# Editing a nanobody against a Rap1a immunity protein domain-containing protein

Target, a Rap1a immunity protein domain-containing protein from Erythrobacteraceae (possibly a single domain of it): MYRHILGGIAALTFATSAQAGPADVNAQAFYVDAVELVDKGMGALFDKRTKPRMAQLKAAGQLAREENEAGKAKGKPVYCVSEAERKKGLDAKSAVRILGALPESDRRKMTLAQAWRAALIREYPCR

Starting nanobody, numbered sequentially along the chain: QVQLVETGGGLVQPGGSLRLSCTASGFTVSRYGMNWVRQAPGKGLEWLSGIEGGSGNIYYADSVKGRFTISRDNAKNTLYLQMNSLQPDDTAVYFCAKLKTTGNNWMYQEENLIWGQGTQVTVSS

Co-folded model of the target and the binder:
């Protein structure tokens, strides 16, 4: 997506700062709810936390994808997803597992955007 | 075209039992998350129970745990809800609902459900 008025490094240019977006929530607070919602399984259908937490993860995912696409355009991707992994997709259980692989101390200090980025780097390292 | 047809509703006395059936067409029930949801008169939707596609893991709302049992018959492509110890506040329209996509994730939301037309259950003394 290249609609941004400042060009290809939009996330870095506009992530300077004081803007609070959905992905700016605390990563540990997100993780605790996400674990509980995944554990509820189908019981999460009508849980009031499901919709906002899904939106937060989608926002974090979008930020990470935008950065990675900009990096790929310069030959420096942030994380590397194989075609097999892309076809497999990523469900909520996997997202919680990947985020949970970060130390809790890191999740406590990070926004969800930061933690999701770090989790993708850990799970999908570039060779 | 996905269709879900609920049957087995009716009038029952307090303490009685009913078995609801949901016959599916246009998809294989074992591949998708399947749910029972009810709506009592003048109230919102209440999720009751679900069974995951693939894994078959089963979940119940606390309000029905121990009284209701979800199951499926994959050969008949049919979902069931066995309801025991029925009370007047179990009176509702009962819906079978299919998740639109496969997989287990907490992104389950009512907007991601395909609904049957429902079957009325009335528990009355």
């Amino acid at each position: 997506m290249y609609r941004h008025i400042l060009g290809g490094i939009a996330a870095l240019t506009f992530a300077t700062s004081a803007q609070a977006g959905p992905a700016d929530v605390n990563a540990q607070a997100f993780y605790v709810d996400a674990v509980e919602l995944v554990d509820k399984g189908m019981g999460a259908l009508f849980d009031k936390r499901t919709k906002p937490r899904m939106a937060q993860l989608k926002a974090a995912g979008q930020l990470a994808r935008e950065e990675n696409e900009a990096g790929k355009a310069k030959g420096k991707p942030v994380y590397c997803v194989s075609e097999a992994e892309r076809k497999k997709g990523l469900d909520a259980k996997s997202a919680v597992r990947i985020l949970g692989a970060l130390p809790e101390s890191d999740r406590r200090k990070m926004t969800l955007a930061q933690a999701w980025r770090a989790a993708l780097i850990r799970e999908y390292p570039c060779r | 075209q996905v269709q879900l047809v609920e049957t087995g509703g009716g009038l029952v006395q307090p303490g009685g039992s009913l078995r609801l059936s949901c016959t599916a067409s246009g998809f294989t029930v074992s591949r998708y998350g399947m749910n029972w949801v009810r709506q009592a008169p003048g109230k919102g939707l209440e999720w009751l129970s679900g069974i995951e596609g693939g894994s078959g893991n089963i979940y119940y709302a606390d309000s029905v745990k121990g009284r209701f049992t979800i199951s499926r018959d994959n050969a008949k492509n049919t979902l069931y809800l066995q309801m025991n110890s029925l009370q007047p506040d179990d009176t509702a329209v009962y819906f079978c609902a299919k998740l639109k996509t496969t997989g287990n994730n907490w992104m389950y939301q009512e907007e991601n459900l395909i609904w049957g037309q429902g079957t009325q259950v009335t528990v009355s003394s």

All structures and changes in binding described here are computed predictions, not measurements.

## E52R + Y108R + E111D

E52R + Y108R + E111D is predicted to be very harmful. In the starting design, which serves as the parent, CDR2 Glu52 lies against target Met42. In CDR3, Tyr108 covers target Met42 and Leu45, and Glu111 forms a salt bridge with target Lys51. The edited nanobody cannot be placed reliably. Two arginines may suit this nonpolar patch poorly, but no single edit can be blamed.

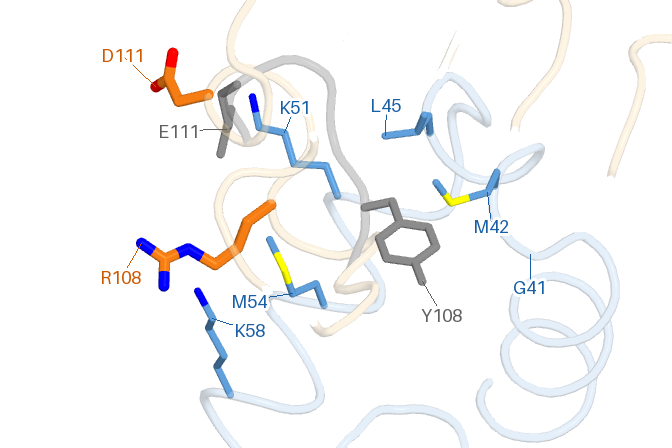
Y108R and E111D overlaid on the parent's pose near target Met42, Leu45 and Lys51, with old side chains gray, new ones orange and target residues blue. Here and below, any dashes link polar atoms that lie close in one sampled model; some don't hold up in repeat predictions, and the text doesn't count them.

## G33A + W106R

G33A + W106R comes out behind in the prediction. The parent's Gly33, in CDR1, only grazes target Met42, while Trp106, in CDR3, spreads across target Leu37, Val38, Thr50, Arg53 and Ala92. The new design has no dependable pose, so contacts cannot show whether the added methyl group or the lost ring matters more.

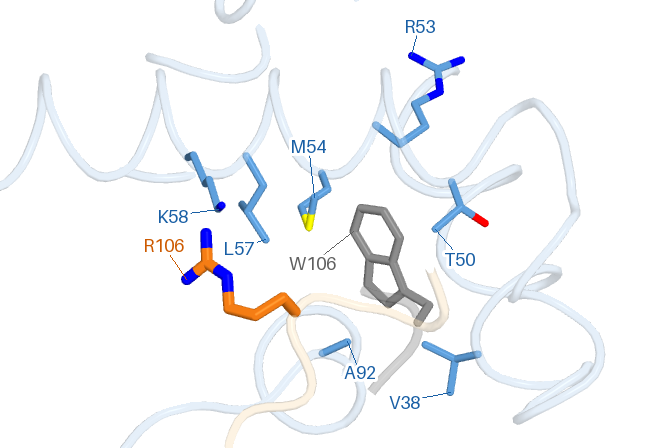
W106R overlaid on the parent's pose, with target Val38, Thr50, Arg53 and Ala92.

## E111D

On its own, E111D is predicted to improve binding. Binder Asp111 keeps the salt bridge to target Lys51 with a side chain one methylene shorter. A less flexible acid may pay less to hold the same pairing, although the contacts themselves show no difference. This design becomes the parent.

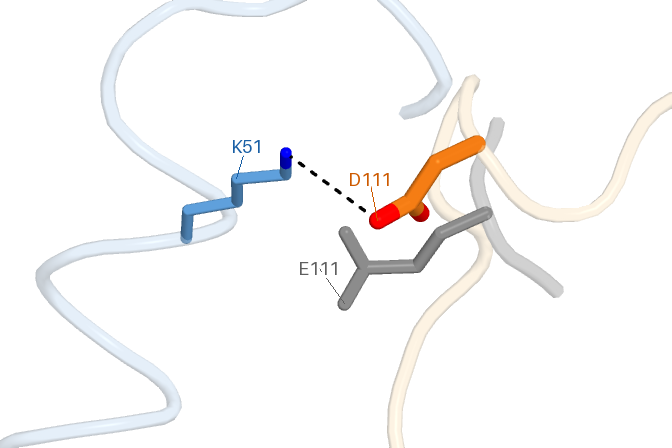
E111D beside target Lys51.

## G103D + N105G

The CDR3 pair G103D + N105G gives a predicted loss. Binder position 103 makes no lasting contact as either residue. Position 105 exchanges a faint touch on target Asp91 for an equally faint one on Ala92. These small differences do not explain the result.

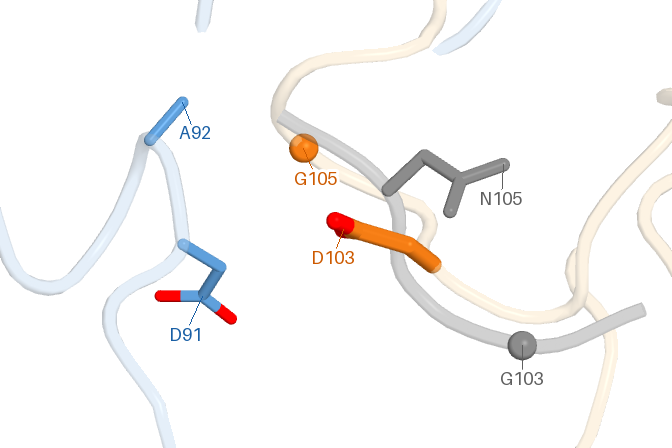
G103D and N105G near target Asp91 and Ala92.

## N35V + D111N

N35V + D111N is predicted to be deleterious. In CDR1, Val35 settles against target Met42, which Asn35 only brushes, and binder Trp106 picks up contacts with target Leu37, Val38 and Arg53. However, the uncharged Asn111 loses the salt bridge to target Lys51. That loss plausibly outweighs the added packing, though the two edits are not separated.

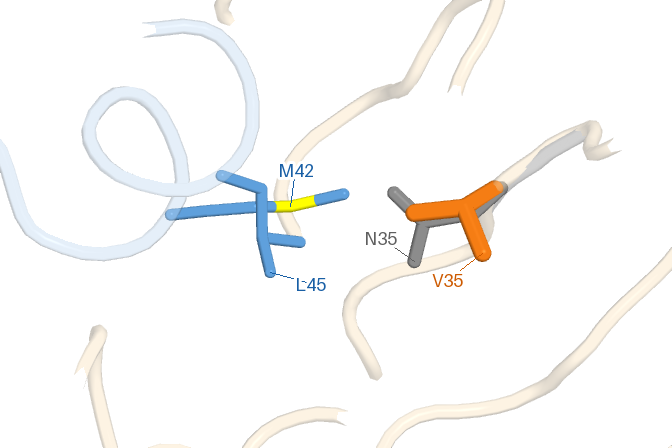
N35V near target Met42 and Leu45, with the parent overlaid on the new pose.

## W106R + Y108K + Q109T

With W106R + Y108K + Q109T, the design comes out ahead in the prediction. In the parent's CDR3, Trp106 rests on target Met54 and Leu57, and Tyr108 on target Gly41, Met42 and Leu45. Their replacements touch less: Arg106 has no persistent partner, and Lys108 only skims target Ala44, Leu45 and Thr50. Binder position 109 shifts from target Thr50 and Met54 to Thr50 and Lys51.

Giving up two aromatic contacts does not explain a gain, but the loop as a whole may sit more comfortably. All three edits carry forward.

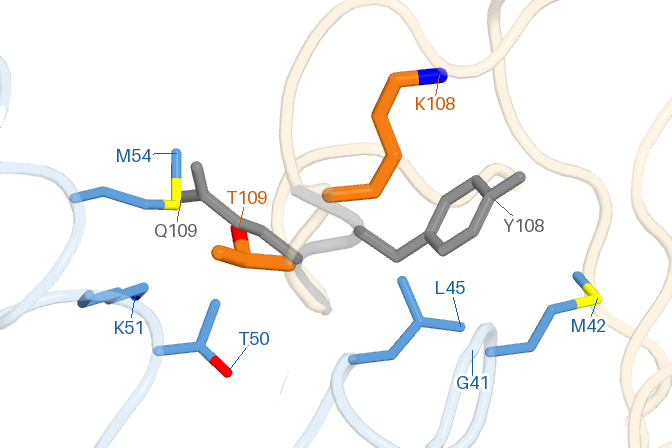
Y108K and Q109T among target Met42, Leu45, Thr50, Lys51 and Met54.

## R106W + T109Q + D111E

R106W + T109Q + D111E is predicted to impair binding severely. These reversions leave Lys108 as the only change from the start. Binder Trp106 now meets target Thr50, Met54 and Ala92, Gln109 meets target Leu45 and Thr50, and binder Leu99 also reaches target Leu45.

Two polar links disappear: the salt bridge from binder position 111 to target Lys51, and a backbone hydrogen bond between binder Glu110 and target Leu45. Extra packing again seems a poor substitute for well-placed polar bonds.

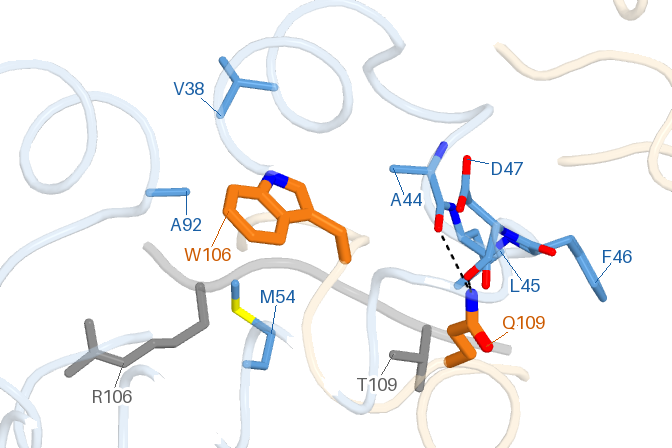
R106W and T109Q with target Leu45, Phe46, Met54 and Ala92.

## D111G

D111G brings a large predicted loss. Glycine removes the binder carboxylate that pairs with target Lys51, and no trustworthy pose remains. This single edit supports the importance of the salt bridge, although glycine may also loosen CDR3.

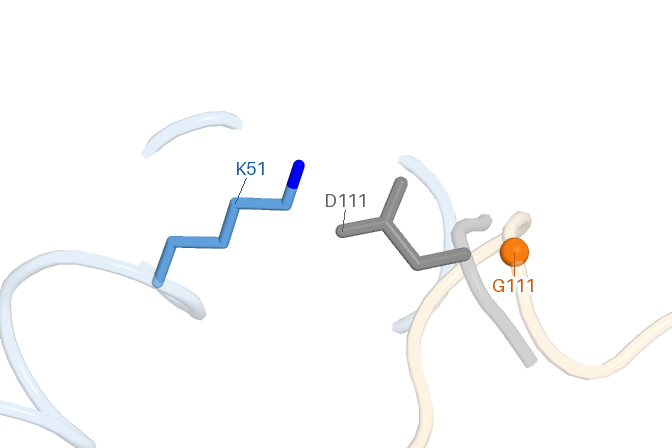
D111G beside target Lys51.

## G103D + N105G on the current parent

This time, G103D + N105G is predicted to be beneficial. Binder position 103 still has no stable contact. Asn105 lightly touches target Leu90, Asp91 and Ala92, whereas Gly105 forms a backbone-to-backbone hydrogen bond with Ala92.

Glycine's small size and conformational freedom may let the two main chains approach. The same pair makes no such bond in the earlier parent, so its value appears to depend on the residues at binder positions 106, 108 and 109. Both edits join the parent.

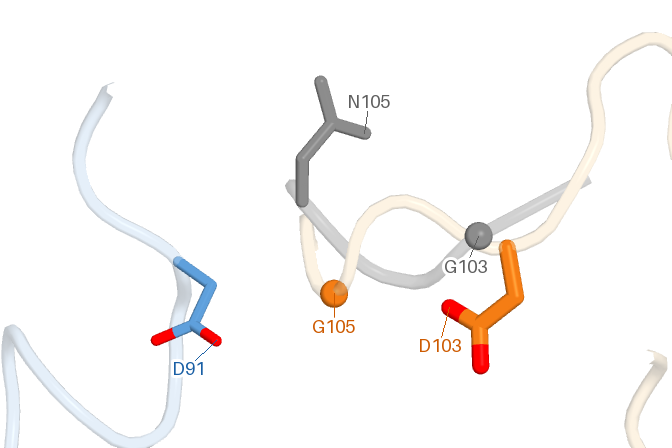
G103D and N105G near target Asp91.

## T109L

T109L falls far behind in the prediction. Binder Thr109 fits against target Thr50 and Lys51, while the leucine design cannot be positioned with confidence. A larger, purely nonpolar side chain may crowd this polar site and disturb the neighbouring salt bridge.

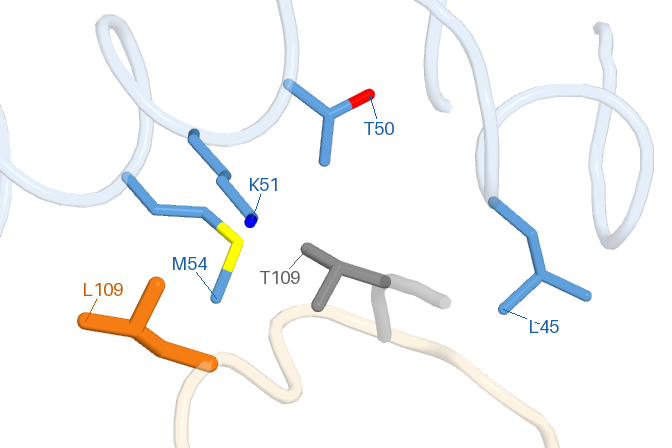
T109L overlaid on the parent's pose, with target Leu45, Thr50, Lys51 and Met54.

## Y59F + N104D + G105E

Y59F + N104D + G105E is predicted to be harmful. In CDR2, Phe59 keeps the tyrosine's contacts with target Lys40, Gly41 and Met42. In CDR3, position 104 loses its light touch on target Asp91, and Glu105 merely grazes Asp91 instead of bonding to Ala92. Binder Met107 gains a contact with target Val38. The lost hydrogen bond and repulsion between the new acids and Asp91 are both plausible costs.

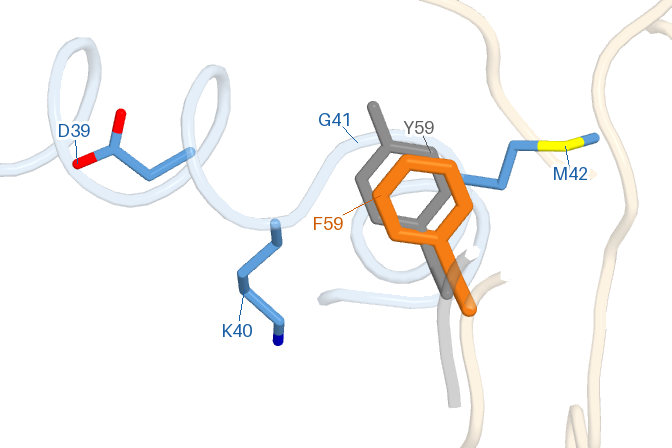
Y59F against target Asp39, Lys40, Gly41 and Met42.

## V29F + N57K + K108Y

The prediction for V29F + N57K + K108Y is a loss. Positions 29 in CDR1 and 57 in CDR2 make no consistent target contact before or after. Binder Tyr108 returns to target Gly41, Met42 and Leu45, replacing the lysine's glancing contacts, and binder Leu113 gains target Leu45. The contacts do not account for the loss, which could arise from any of the three edits.

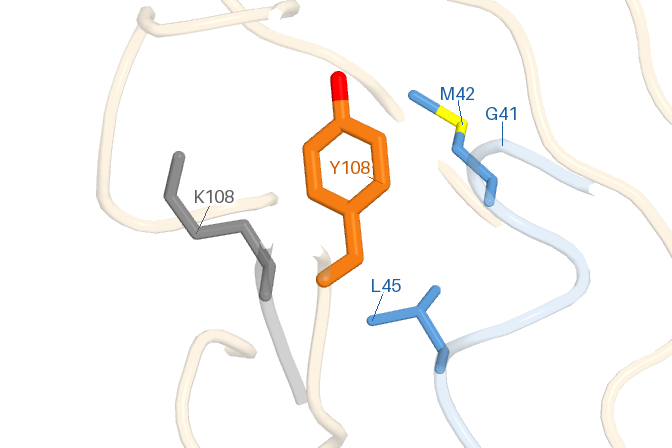
K108Y near target Gly41, Met42 and Leu45.

## M34W

M34W is predicted to impair binding. Either residue at this CDR1 position makes only marginal contact with target Met42. This side chain usually points into a nanobody's core, so bulky tryptophan may distort the support for the loops.

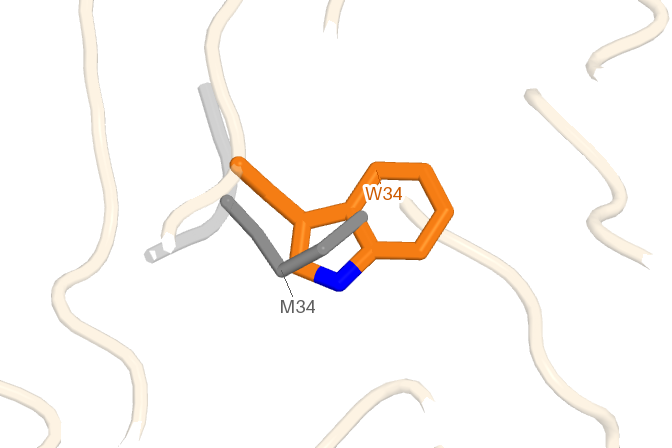
M34W, with no target residue close enough to be drawn.

## Y59F

Alone, Y59F is predicted to be neutral, and the parent keeps its tyrosine. Both rings lie against target Lys40, Gly41 and Met42, so the hydroxyl seems dispensable. This points to the CDR3 edits as the likelier cause of the loss with Y59F + N104D + G105E.

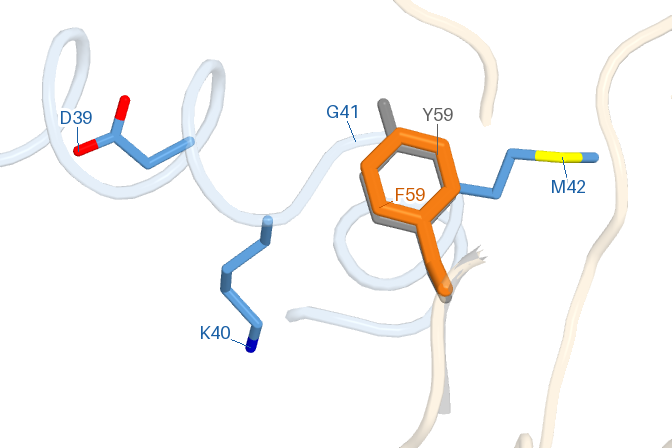
Y59F beside target Asp39, Lys40, Gly41 and Met42.

## R106G

R106G is predicted to be deleterious. Binder Arg106 brushes the target loop from Gly89 through Asp91, as well as Ala92, while Gly106 retains only a faint touch on Ala92. The neighbouring binder Gly105 also loses its hydrogen bond to that residue. Arginine may therefore help by holding the local backbone in a shape that allows the bond.

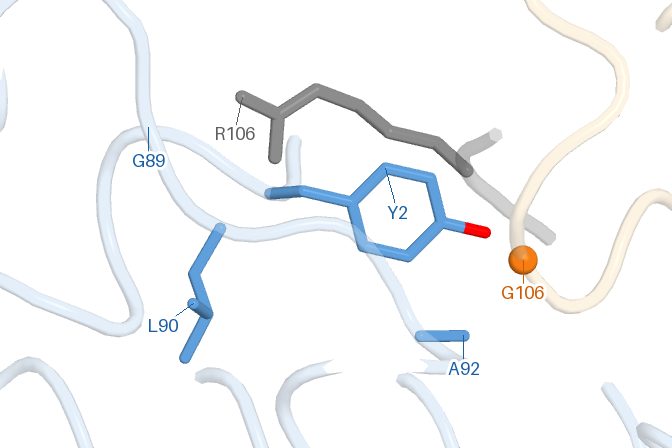
R106G near target Gly89, Leu90 and Ala92.

## G103D + N105G + W106R + Y108K + Q109T + E111D

The best design carries these six edits, all in CDR3. It comes out far ahead of the start in the prediction, and its interface is modelled with moderate confidence.

Final nanobody: QVQLVETGGGLVQPGGSLRLSCTASGFTVSRYGMNWVRQAPGKGLEWLSGIEGGSGNIYYADSVKGRFTISRDNAKNTLYLQMNSLQPDDTAVYFCAKLKTTDNGRMKTEDNLIWGQGTQVTVSS

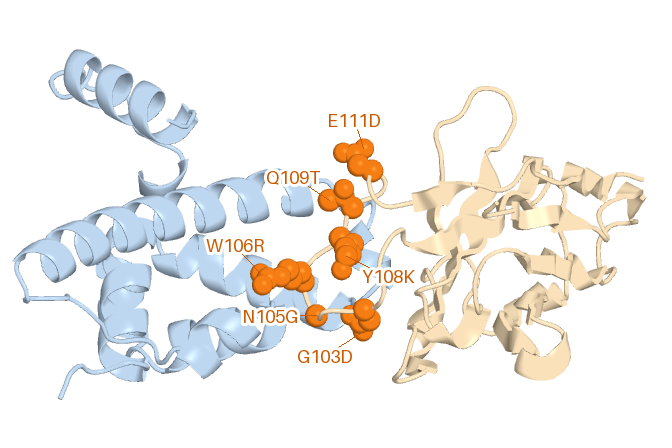
The whole final complex, with the target pale blue, the binder pale orange and side chains that differ from the start as orange spheres.

## What this target wants from a binder

The predictions favor a largely nonpolar cradle for target Phe46 and Met42. Binder framework residues Val37, Leu45, Trp47 and Trp115 surround Phe46, joined by Glu110 and Leu113 from CDR3. Binder Trp47, Glu52 and an aromatic ring at position 59 meet Met42, while binder Met107 covers target Leu37, Met54 and Ala92. Most of these positions are never edited, so their roles rest on the modelled structure alone.

In CDR3, the predictions favor precise polar contacts. Target Lys51 pairs with binder Glu110 and an acid at position 111, preferably aspartate, with compact Thr109 alongside. Backbone hydrogen bonds link binder Glu110 to target Leu45 and binder Gly105 to target Ala92, the latter seen only with Arg106 beside it.

The predictions argue against removing the charge at binder position 111, and against leucine at 109, glycine at 106 or tryptophan at 34. Less directly, they disfavor acids at both 104 and 105, near target Asp91. Designs that restore large rings at binder position 106 or 108 alongside other edits also fall behind, so more packing alone is a poor guide to predicted binding.